Designing a Minibinder Against a PKD Domain-Containing Protein, Change by Change

The target is a PKD domain-containing protein from Aeromicrobium, and the sequence shown may be one domain of it. PKD domains fold as a sandwich of beta strands.

Target sequence: MPALRARVQPTDEVLVNIPTIFYTEPQTLRRTVTLLGHQVSVIARPVVYTWHHGDGTTARTSRPGRPYPAKDVTHRYRDTGENLRIGVDTSYAVTYTVDGGPRQELSGTLTAVGPTTTIDVTEASPILTR

The site is mostly a greasy strand surface. L35, V40, V42, Y96, V98 and L110 offer apolar side chains, with V33 nearby. R31 adds a positive charge, the loop from E105 to T109 forms one border, and M1 and A3 lie near another. T111 to V113 belong to a strand whose backbone can pair with a strand of the binder.

The binder is a 77-residue minibinder of helices and one short strand.

Starting sequence: MTEEEKIFNEKLKKALKKRGIKPSPAFLVIFLLIGEAKGYGDNVYFDNIEDVDSEEIAEIFKDLGDEFEEYLKKLKK

The predicted pose of the binder on its target:
Amino acid sequence: MPALRARVQPTDEVLVNIPTIFYTEPQTLRRTVTLLGHQVSVIARPVVYTWHHGDGTTARTSRPGRPYPAKDVTHRYRDTGENLRIGVDTSYAVTYTVDGGPRQELSGTLTAVGPTTTIDVTEASPILTR
Amino acid sequence: MTEEEKIFNEKLKKALKKRGIKPSPAFLVIFLLIGEAKGYGDNVYFDNIEDVDSEEIAEIFKDLGDEFEEYLKKLKK
């Protein structure tokens, strides 16, 4: 299952106390392989997103967010900073069948750690535009 | 069945037998998912999985993880 990249708006440089939009593009993994003579068929669906904002805080959502104009996953930075590492970890619910048997579900989740990117958090300036 | 498929599955049988592990369906599923993640280079972990002994899976991956990754890559063709 793929690790997902967190995306933000605005990109690269965000403003203190202005909501920063977070989102990612979720994927469902489907795979069938024969192991030890058994046909193993797996579906992994994303169910939880853990956002790392780079300022020491995290948030968990059941939704992947959406880009502007939606604001369903956001974060407000309170302090300026440079090279804040952001990312999202995606937790998958897993169902499977073996040899055409009944569909079963794993008791927990599988979490893929997303790659990080960096952003800078600055204060608004009346002479700067983006 | 290809010669590579036969070789990998015999190695898997041997590694499991050596350690006294009888693989459940859940074991095979998790083994597959970790192998897929390794092939992508992804960092993956399980939360609250009670269906398998994670140490048993880790021991088999010490033995066969690289070979399994290569095997899975060949199957995608």

In the starting model, binder helix 2 lays L28, V29, I30, L32 and L33 over the greasy surface, while E36 forms a salt bridge with target R31. Binder strand residues N43 and Y45 pair through their backbones with target V113 and T111. Helices 1 and 4 add contacts around target L35, L36 and V33. Every structure and every verdict on binding below comes from computation, not from an experiment. Each design is compared with the parent, the best design so far.

What happens if F46, in the loop after the binder's strand, becomes isoleucine (F46I)?

Prediction: the change is tolerated, with computed binding about level, and the parent stays as it was. F46 rests on target L110, and I46 does too. Both side chains are apolar, which probably explains why this greasy neighbor accepts either. Small shifts elsewhere, including a lost backbone hydrogen bond from binder N48 to S107, come without a clear net effect.

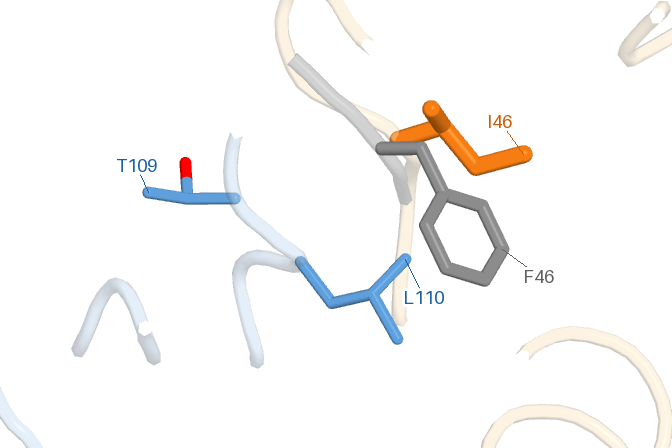
Close-up of F46I, with the old side chain gray, the new one orange and target residues T109 and L110 blue. In every panel, a dashed line is a polar contact in that particular model; the description keeps to bonds found in a majority of the models.

Does D42, in the loop just before the strand, need its charge, or will valine do (D42V)?

Prediction: valine is tolerated, leaving the modelled interface about as good as before; the parent is kept. The D42 side chain hydrogen-bonds to the backbone of target A3 and touches that residue. V42 gives up the hydrogen bond but contacts both A3 and A112. A likely reading is that new apolar contact offsets the lost polar one.

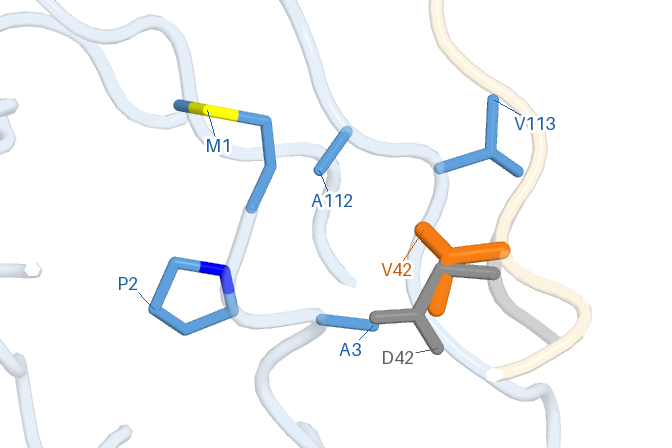
Close-up of D42V, with target residues M1, P2, A3, A112 and V113.

What do four changes do together: E5K and N9Y on helix 1, N48H in the loop after the strand, and F68H on helix 4?

Prediction: as a set they impair binding, and none is carried forward. E5 has only slight contact with target T34, whereas K5 brings a positive charge near R31, also positive. N9 loses its side-chain hydrogen bond to the backbone of L36, and Y9 lies against L35 instead. H48 no longer makes N48's backbone hydrogen bond to S107, and H68 loses F68's contact with L35. Like charges repel, which may contribute, but the set cannot show which change matters most.

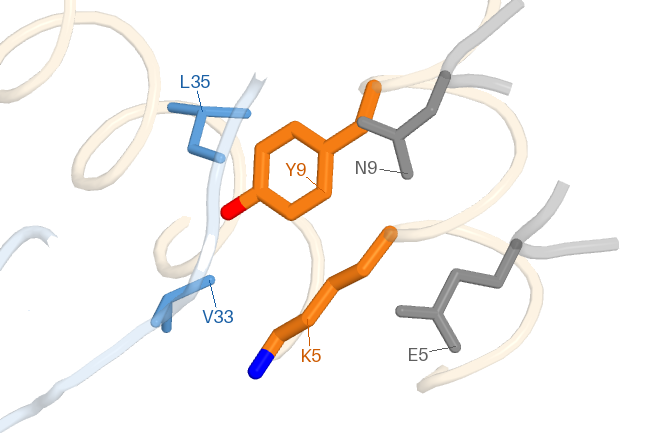
Close-up of N9Y and E5K, the old binder laid onto the new pose, with target residues V33 and L35.

Can L12 on helix 1 be swapped for its isomer isoleucine (L12I)?

Prediction: computed binding goes down, so leucine remains in the parent. Both side chains sit against target L36, so the direct contact survives. The losses are on helix 4, where F68 leaves L35 and L72 gives up its contact with V33 and its backbone hydrogen bond to R31. Isoleucine has the same greasiness but a different shape, and that may be what disturbs the fit.

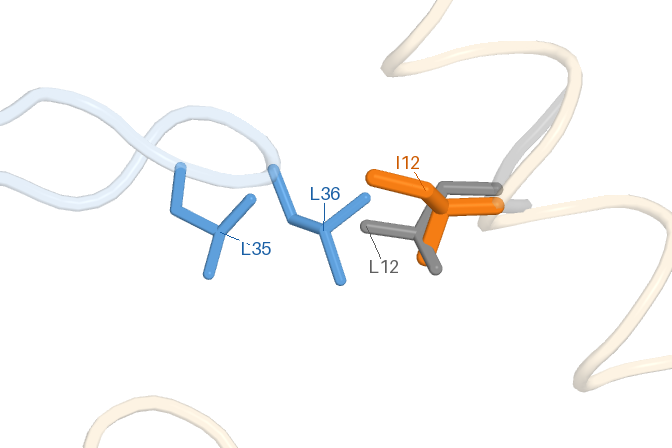
Close-up of L12I, with target residues L35 and L36.

Is the same swap any different at L28 on helix 2 (L28I)?

Prediction: it is damaging, and the parent is unchanged. L28 reaches target L35, H38 and V40; I28 keeps L35, picks up L36 and loses the other two. Binder E36 also loses its packing against R31, and F68 its contact with L35. The branched side chain probably covers this patch less well, even though it is just as apolar.

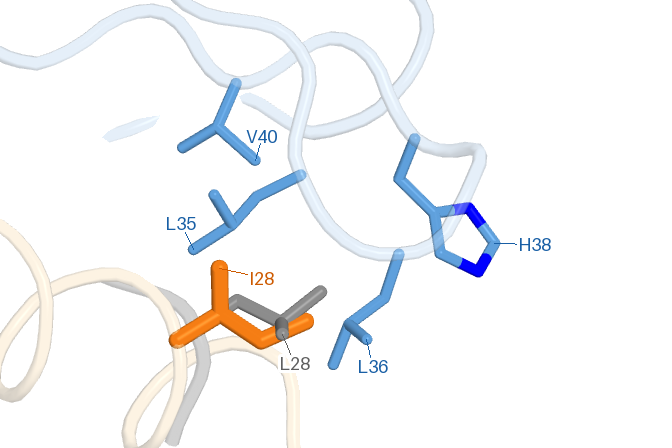
Close-up of L28I, with target residues L35, L36, H38 and V40.

What if K76, near the end of helix 4, is cut back to alanine (K76A)?

Prediction: the change is advantageous, and K76A joins the parent. K76 has only light contact with target R31, and both carry positive charge. With A76 in place, the backbone at this position hydrogen-bonds to R31, and binder P25 gains contact with Y96 and V98. Removing a like charge beside R31 is a plausible reason, although some other contacts, such as L28 with V40, are lost.

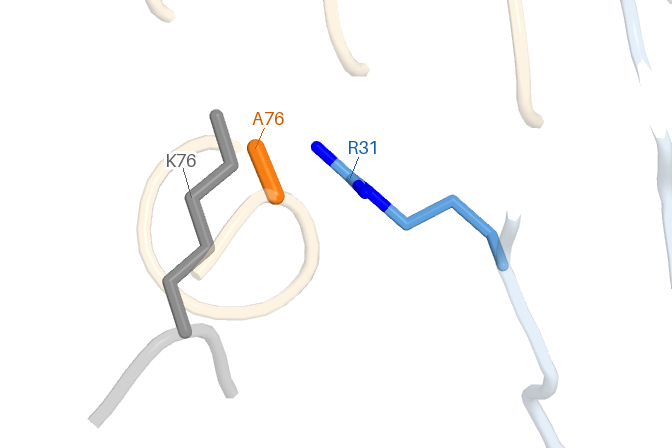
Close-up of K76A, the old binder laid onto the new pose, with target residue R31.

How does the parent respond to four changes at once: I30L and L32I on helix 2, D42E in the loop before the strand, and K77Q at the end of the chain?

Prediction: together they improve binding, and all four are carried forward. L30 keeps the contacts of I30 with target L106 and L110. I32 holds V33 and adds L35 and V40, a broader apolar contact that may help. E42 still touches A3, as D42 does in this parent, and position 77 has no steady target contact before or after. The gain belongs to the set, since no design here separates its members.

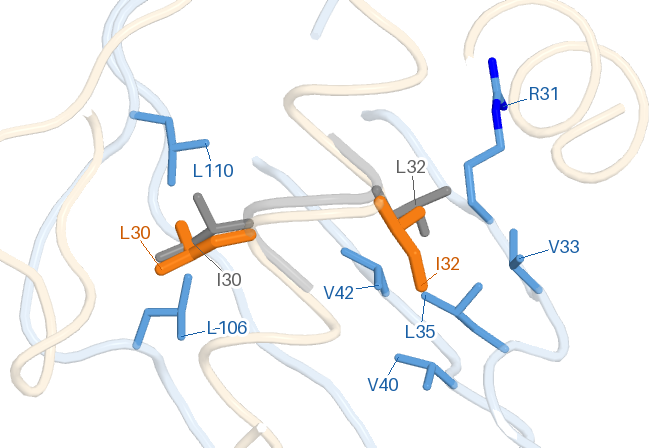
Close-up of L32I and I30L, with target residues R31, V33, L35, V40, V42, L106 and L110.

Position 46 comes up again: can histidine take the place of phenylalanine (F46H)?

Prediction: histidine diminishes binding, and F46 stays. H46 still touches target L110, so the contact is kept in name. The ring is more polar than phenylalanine's, likely a poorer partner for a leucine; that fits with apolar isoleucine being tolerated here. Binder F31 also loses its contact with L35.

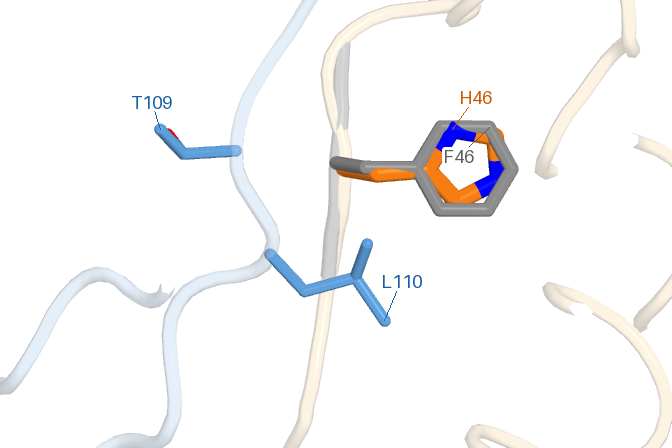
Close-up of F46H, with target residues T109 and L110.

What comes of combining N9L on helix 1, I32V on helix 2, E42Y before the strand and F46W after it?

Prediction: the modelled interface deteriorates by a wide margin, and the parent keeps its own residues at all four positions. L9 lacks N9's side-chain hydrogen bond to the backbone of L36 and has only weak contact there. V32 keeps V33 but drops L35 and V40. Y42 gains contacts with M1, P2, A3 and A112, plus a side-chain hydrogen bond to the backbone of M1, while W46 still sits on L110. Lost polar and apolar contacts at 9 and 32 may outweigh the gains at 42, but the blame cannot be divided.

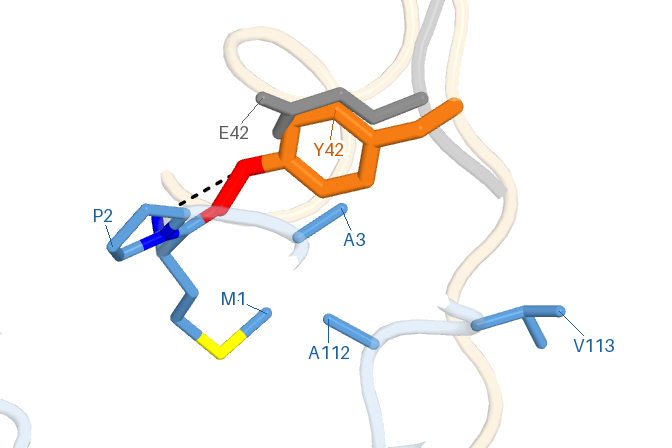
Close-up of E42Y, with target residues M1, P2, A3, A112 and V113.

N43 opens the binder's strand. Does a greasy leucine suit it (N43L)?

Prediction: it is tolerated, with no real movement in computed binding, and the parent keeps N43. Both residues pair backbone to backbone with target V113 and pack against it. Since the pairing uses the backbone, it can survive a change of side chain.

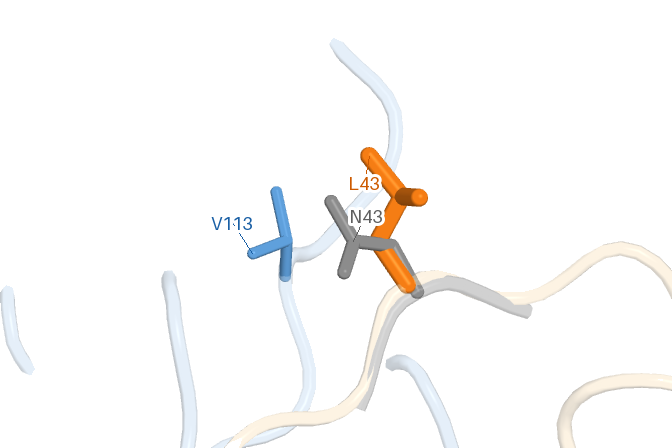
Close-up of N43L, with target residue V113.

And if N43 becomes a charged glutamate instead (N43E)?

Prediction: glutamate boosts binding, and N43E enters the parent. E43 keeps the backbone pairing with target V113 and the packing against it, just as N43 and L43 do. These contacts therefore do not explain the gain, and its cause stays open.

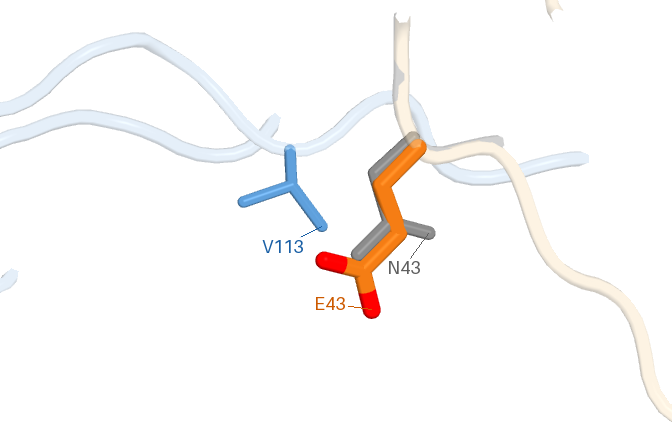
Close-up of N43E, with target residue V113.

E36 on helix 2 faces target R31. Would aspartate, with the same charge on a shorter side chain, serve as well (E36D)?

Prediction: the shorter acid impairs binding, and E36 is retained. D36 keeps the salt bridge with R31 and gains a side-chain hydrogen bond to the backbone of M1, but no longer packs along R31. The likely lesson is that reach counts here as well as charge.

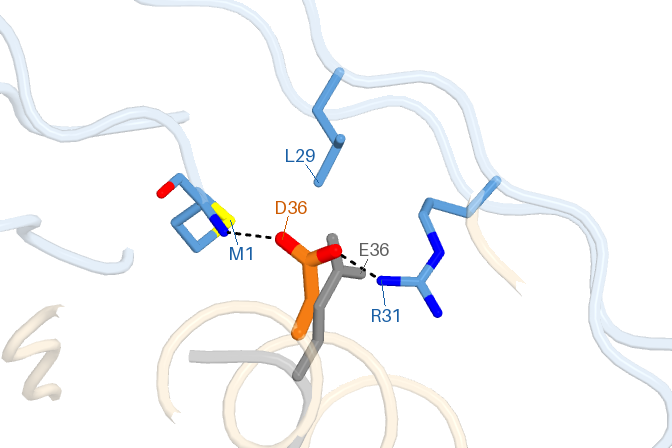
Close-up of E36D, with target residues M1, L29 and R31.

Does Y45, in the binder's strand, need its aromatic ring, or is leucine enough (Y45L)?

Prediction: leucine is damaging, so the parent holds on to tyrosine. The backbone pairing with target T111 survives, as does packing on V113, but the side chain's contact with T111 disappears. Tyrosine is larger and carries a hydroxyl, so it probably suits this mixed pair, one polar and one greasy, better than leucine.

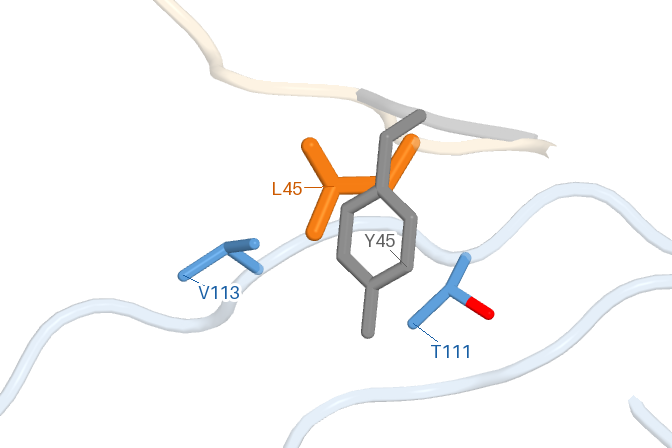
Close-up of Y45L, with target residues T111 and V113.

What if D47, in the loop after the strand, loses its charge (D47N)?

Prediction: the swap is tolerated, with computed binding nearly unchanged, and the parent stays the same. Neither D47 nor N47 has steady contact with the target in these models, which probably leaves the change little to act on.

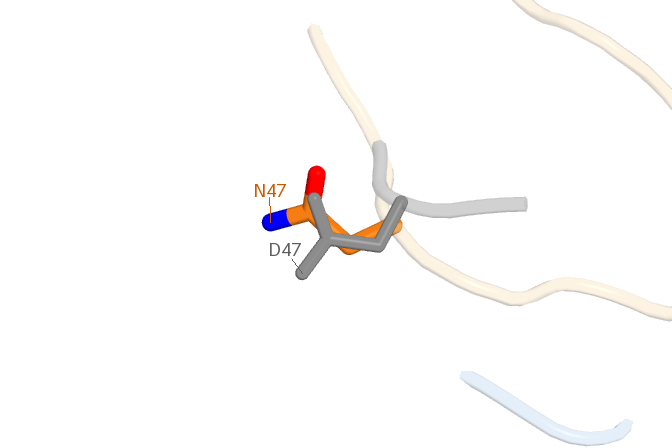
Close-up of D47N, where no target residue is close enough to be drawn.

Would a bigger greasy side chain at V44, in the middle of the strand, fill more space (V44F)?

Prediction: computed binding goes down sharply, and V44 is kept. V44 touches target M1, L110 and A112; F44 holds only M1. Binder P25 also leaves Y96, and E50 loses its side-chain hydrogen bond to the backbone of S107. The ring is probably too bulky for this position.

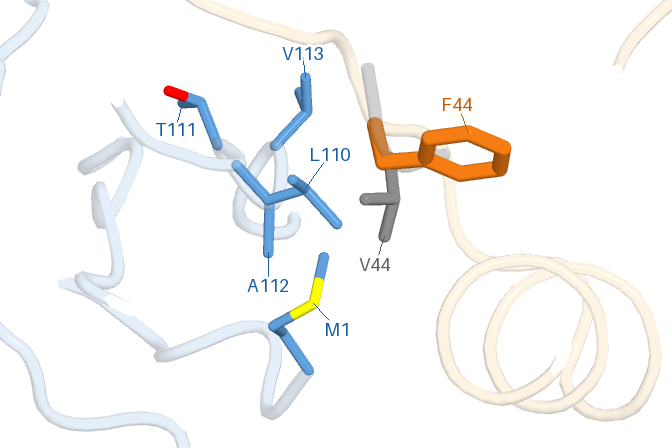
Close-up of V44F, with target residues M1, L110, T111, A112 and V113.

On helix 4, can F68 shrink to valine (F68V)?

Prediction: the smaller residue diminishes binding, and the parent keeps F68. F68 packs on target L35, while V68 has no steady contact with the target. Binder F8 and L28 move onto L35, apparently without making up the loss. Valine is apolar too, so size is the likelier problem.

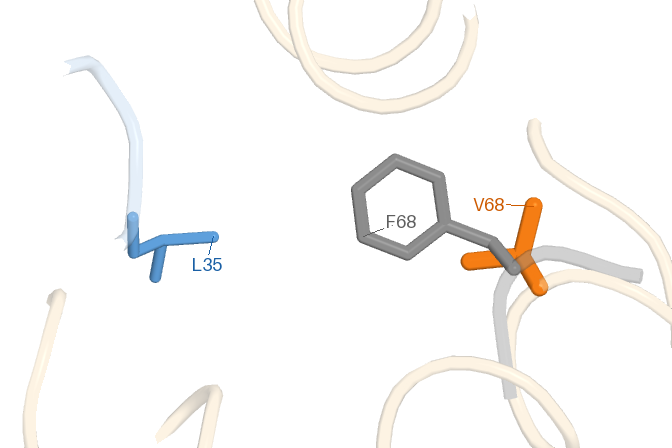
Close-up of F68V, with target residue L35.

Does L30 on helix 2 gain from an aromatic ring (L30F)?

Prediction: the ring is strongly damaging, and leucine stays in the parent. F30 still reaches target L106 and L110, as L30 does. The losses lie around it: P25 from Y96, I49 from L106, and E50's side-chain hydrogen bond to the backbone of S107. The extra bulk may push these neighbors out of place.

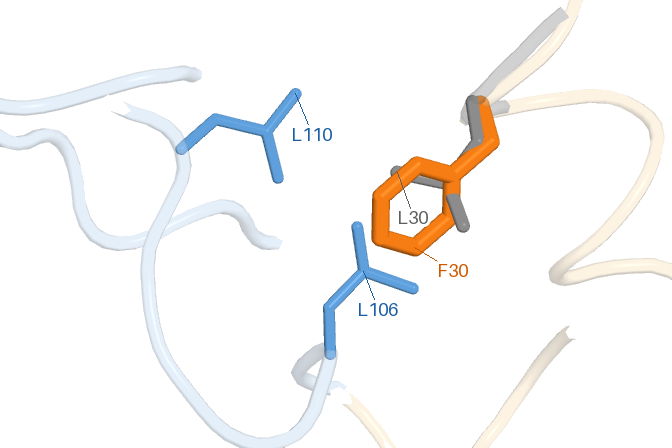
Close-up of L30F, with target residues L106 and L110.

How does the parent take L12E on helix 1, P25I on helix 2, and I49N and E50Q in the loop after the strand, all together?

Prediction: the set impairs binding severely, and none of it is adopted. In the parent, L12 sits on target L35 and L36, P25 on Y96, and I49 on L106 and G108, while E50 bonds to the backbone of S107. The new model is too uncertain for its contacts to be read. Placing a charge at 12 and a polar group at 49, both beside greasy residues, may well be costly, but the shares cannot be separated.

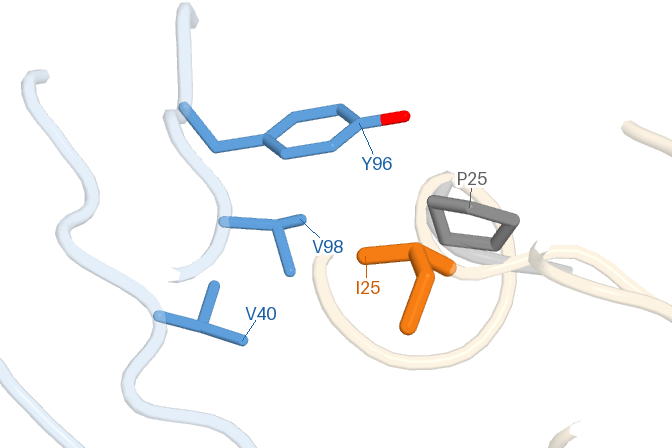
Close-up of P25I, with target residues V40, Y96 and V98.

What does E50Q do on its own?

Prediction: by itself it is tolerated, with the modelled interface about as good as the parent's, which remains in place. The E50 side chain hydrogen-bonds to the backbone of target S107. Q50 instead bonds to S107 through its own backbone, and packs on both L106 and S107. Contact with the loop persists without the charge, which may be why little changes.

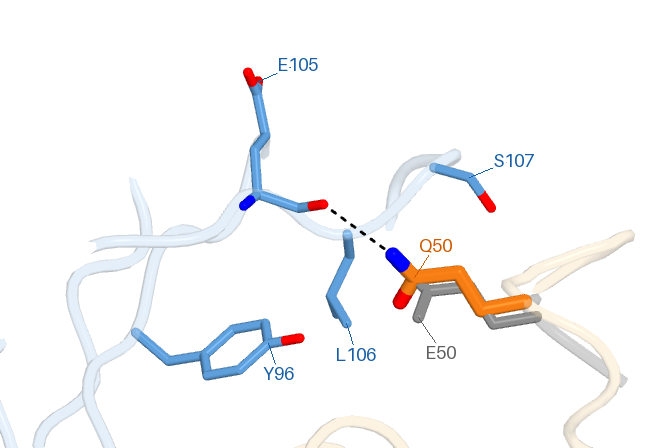
Close-up of E50Q, with target residues Y96, E105, L106 and S107.

The best design overall is therefore the parent that carries K76A, I30L, L32I, D42E, K77Q and N43E. Its computed binding is far better than the starting design's, and its interface is modelled with confidence.

Final sequence: MTEEEKIFNEKLKKALKKRGIKPSPAFLVLFILIGEAKGYGEEVYFDNIEDVDSEEIAEIFKDLGDEFEEYLKKLAQ

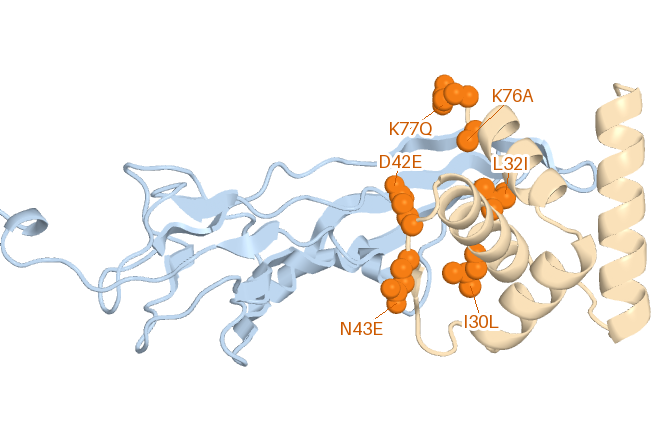
The whole final complex, with the target pale blue, the binder pale orange and the side chains that differ from the start shown as orange spheres.

What does this target want from a binder? The predictions favor a greasy helix 2 of the right shape: leucine at 28 over H38 and V40, and leucine rather than phenylalanine at 30 against L106 and L110. Isoleucine at 32 looks suitable, though it arrived in a group. Leucine at 12 and phenylalanine at 68 serve the L35 and L36 patch, where isoleucine at 12 and valine at 68 both cost binding.

Near R31, the predictions favor glutamate at 36, long enough to pack as well as pair charges, and no lysine at 76. On the strand, they favor a small valine at 44, tyrosine at 45 and glutamate at 43, the last for reasons the contacts do not show. Position 46 should stay apolar: isoleucine does about as well as phenylalanine, while histidine does worse. Positions 47 and 50 accept loss of charge when changed alone. Asparagine at 9 seems worth keeping for its bond to the L36 backbone, but both of its replacements were tested only in groups.

Above all, avoid extra bulk at 30 and 44, and be wary of polar or charged groups facing the greasy strands.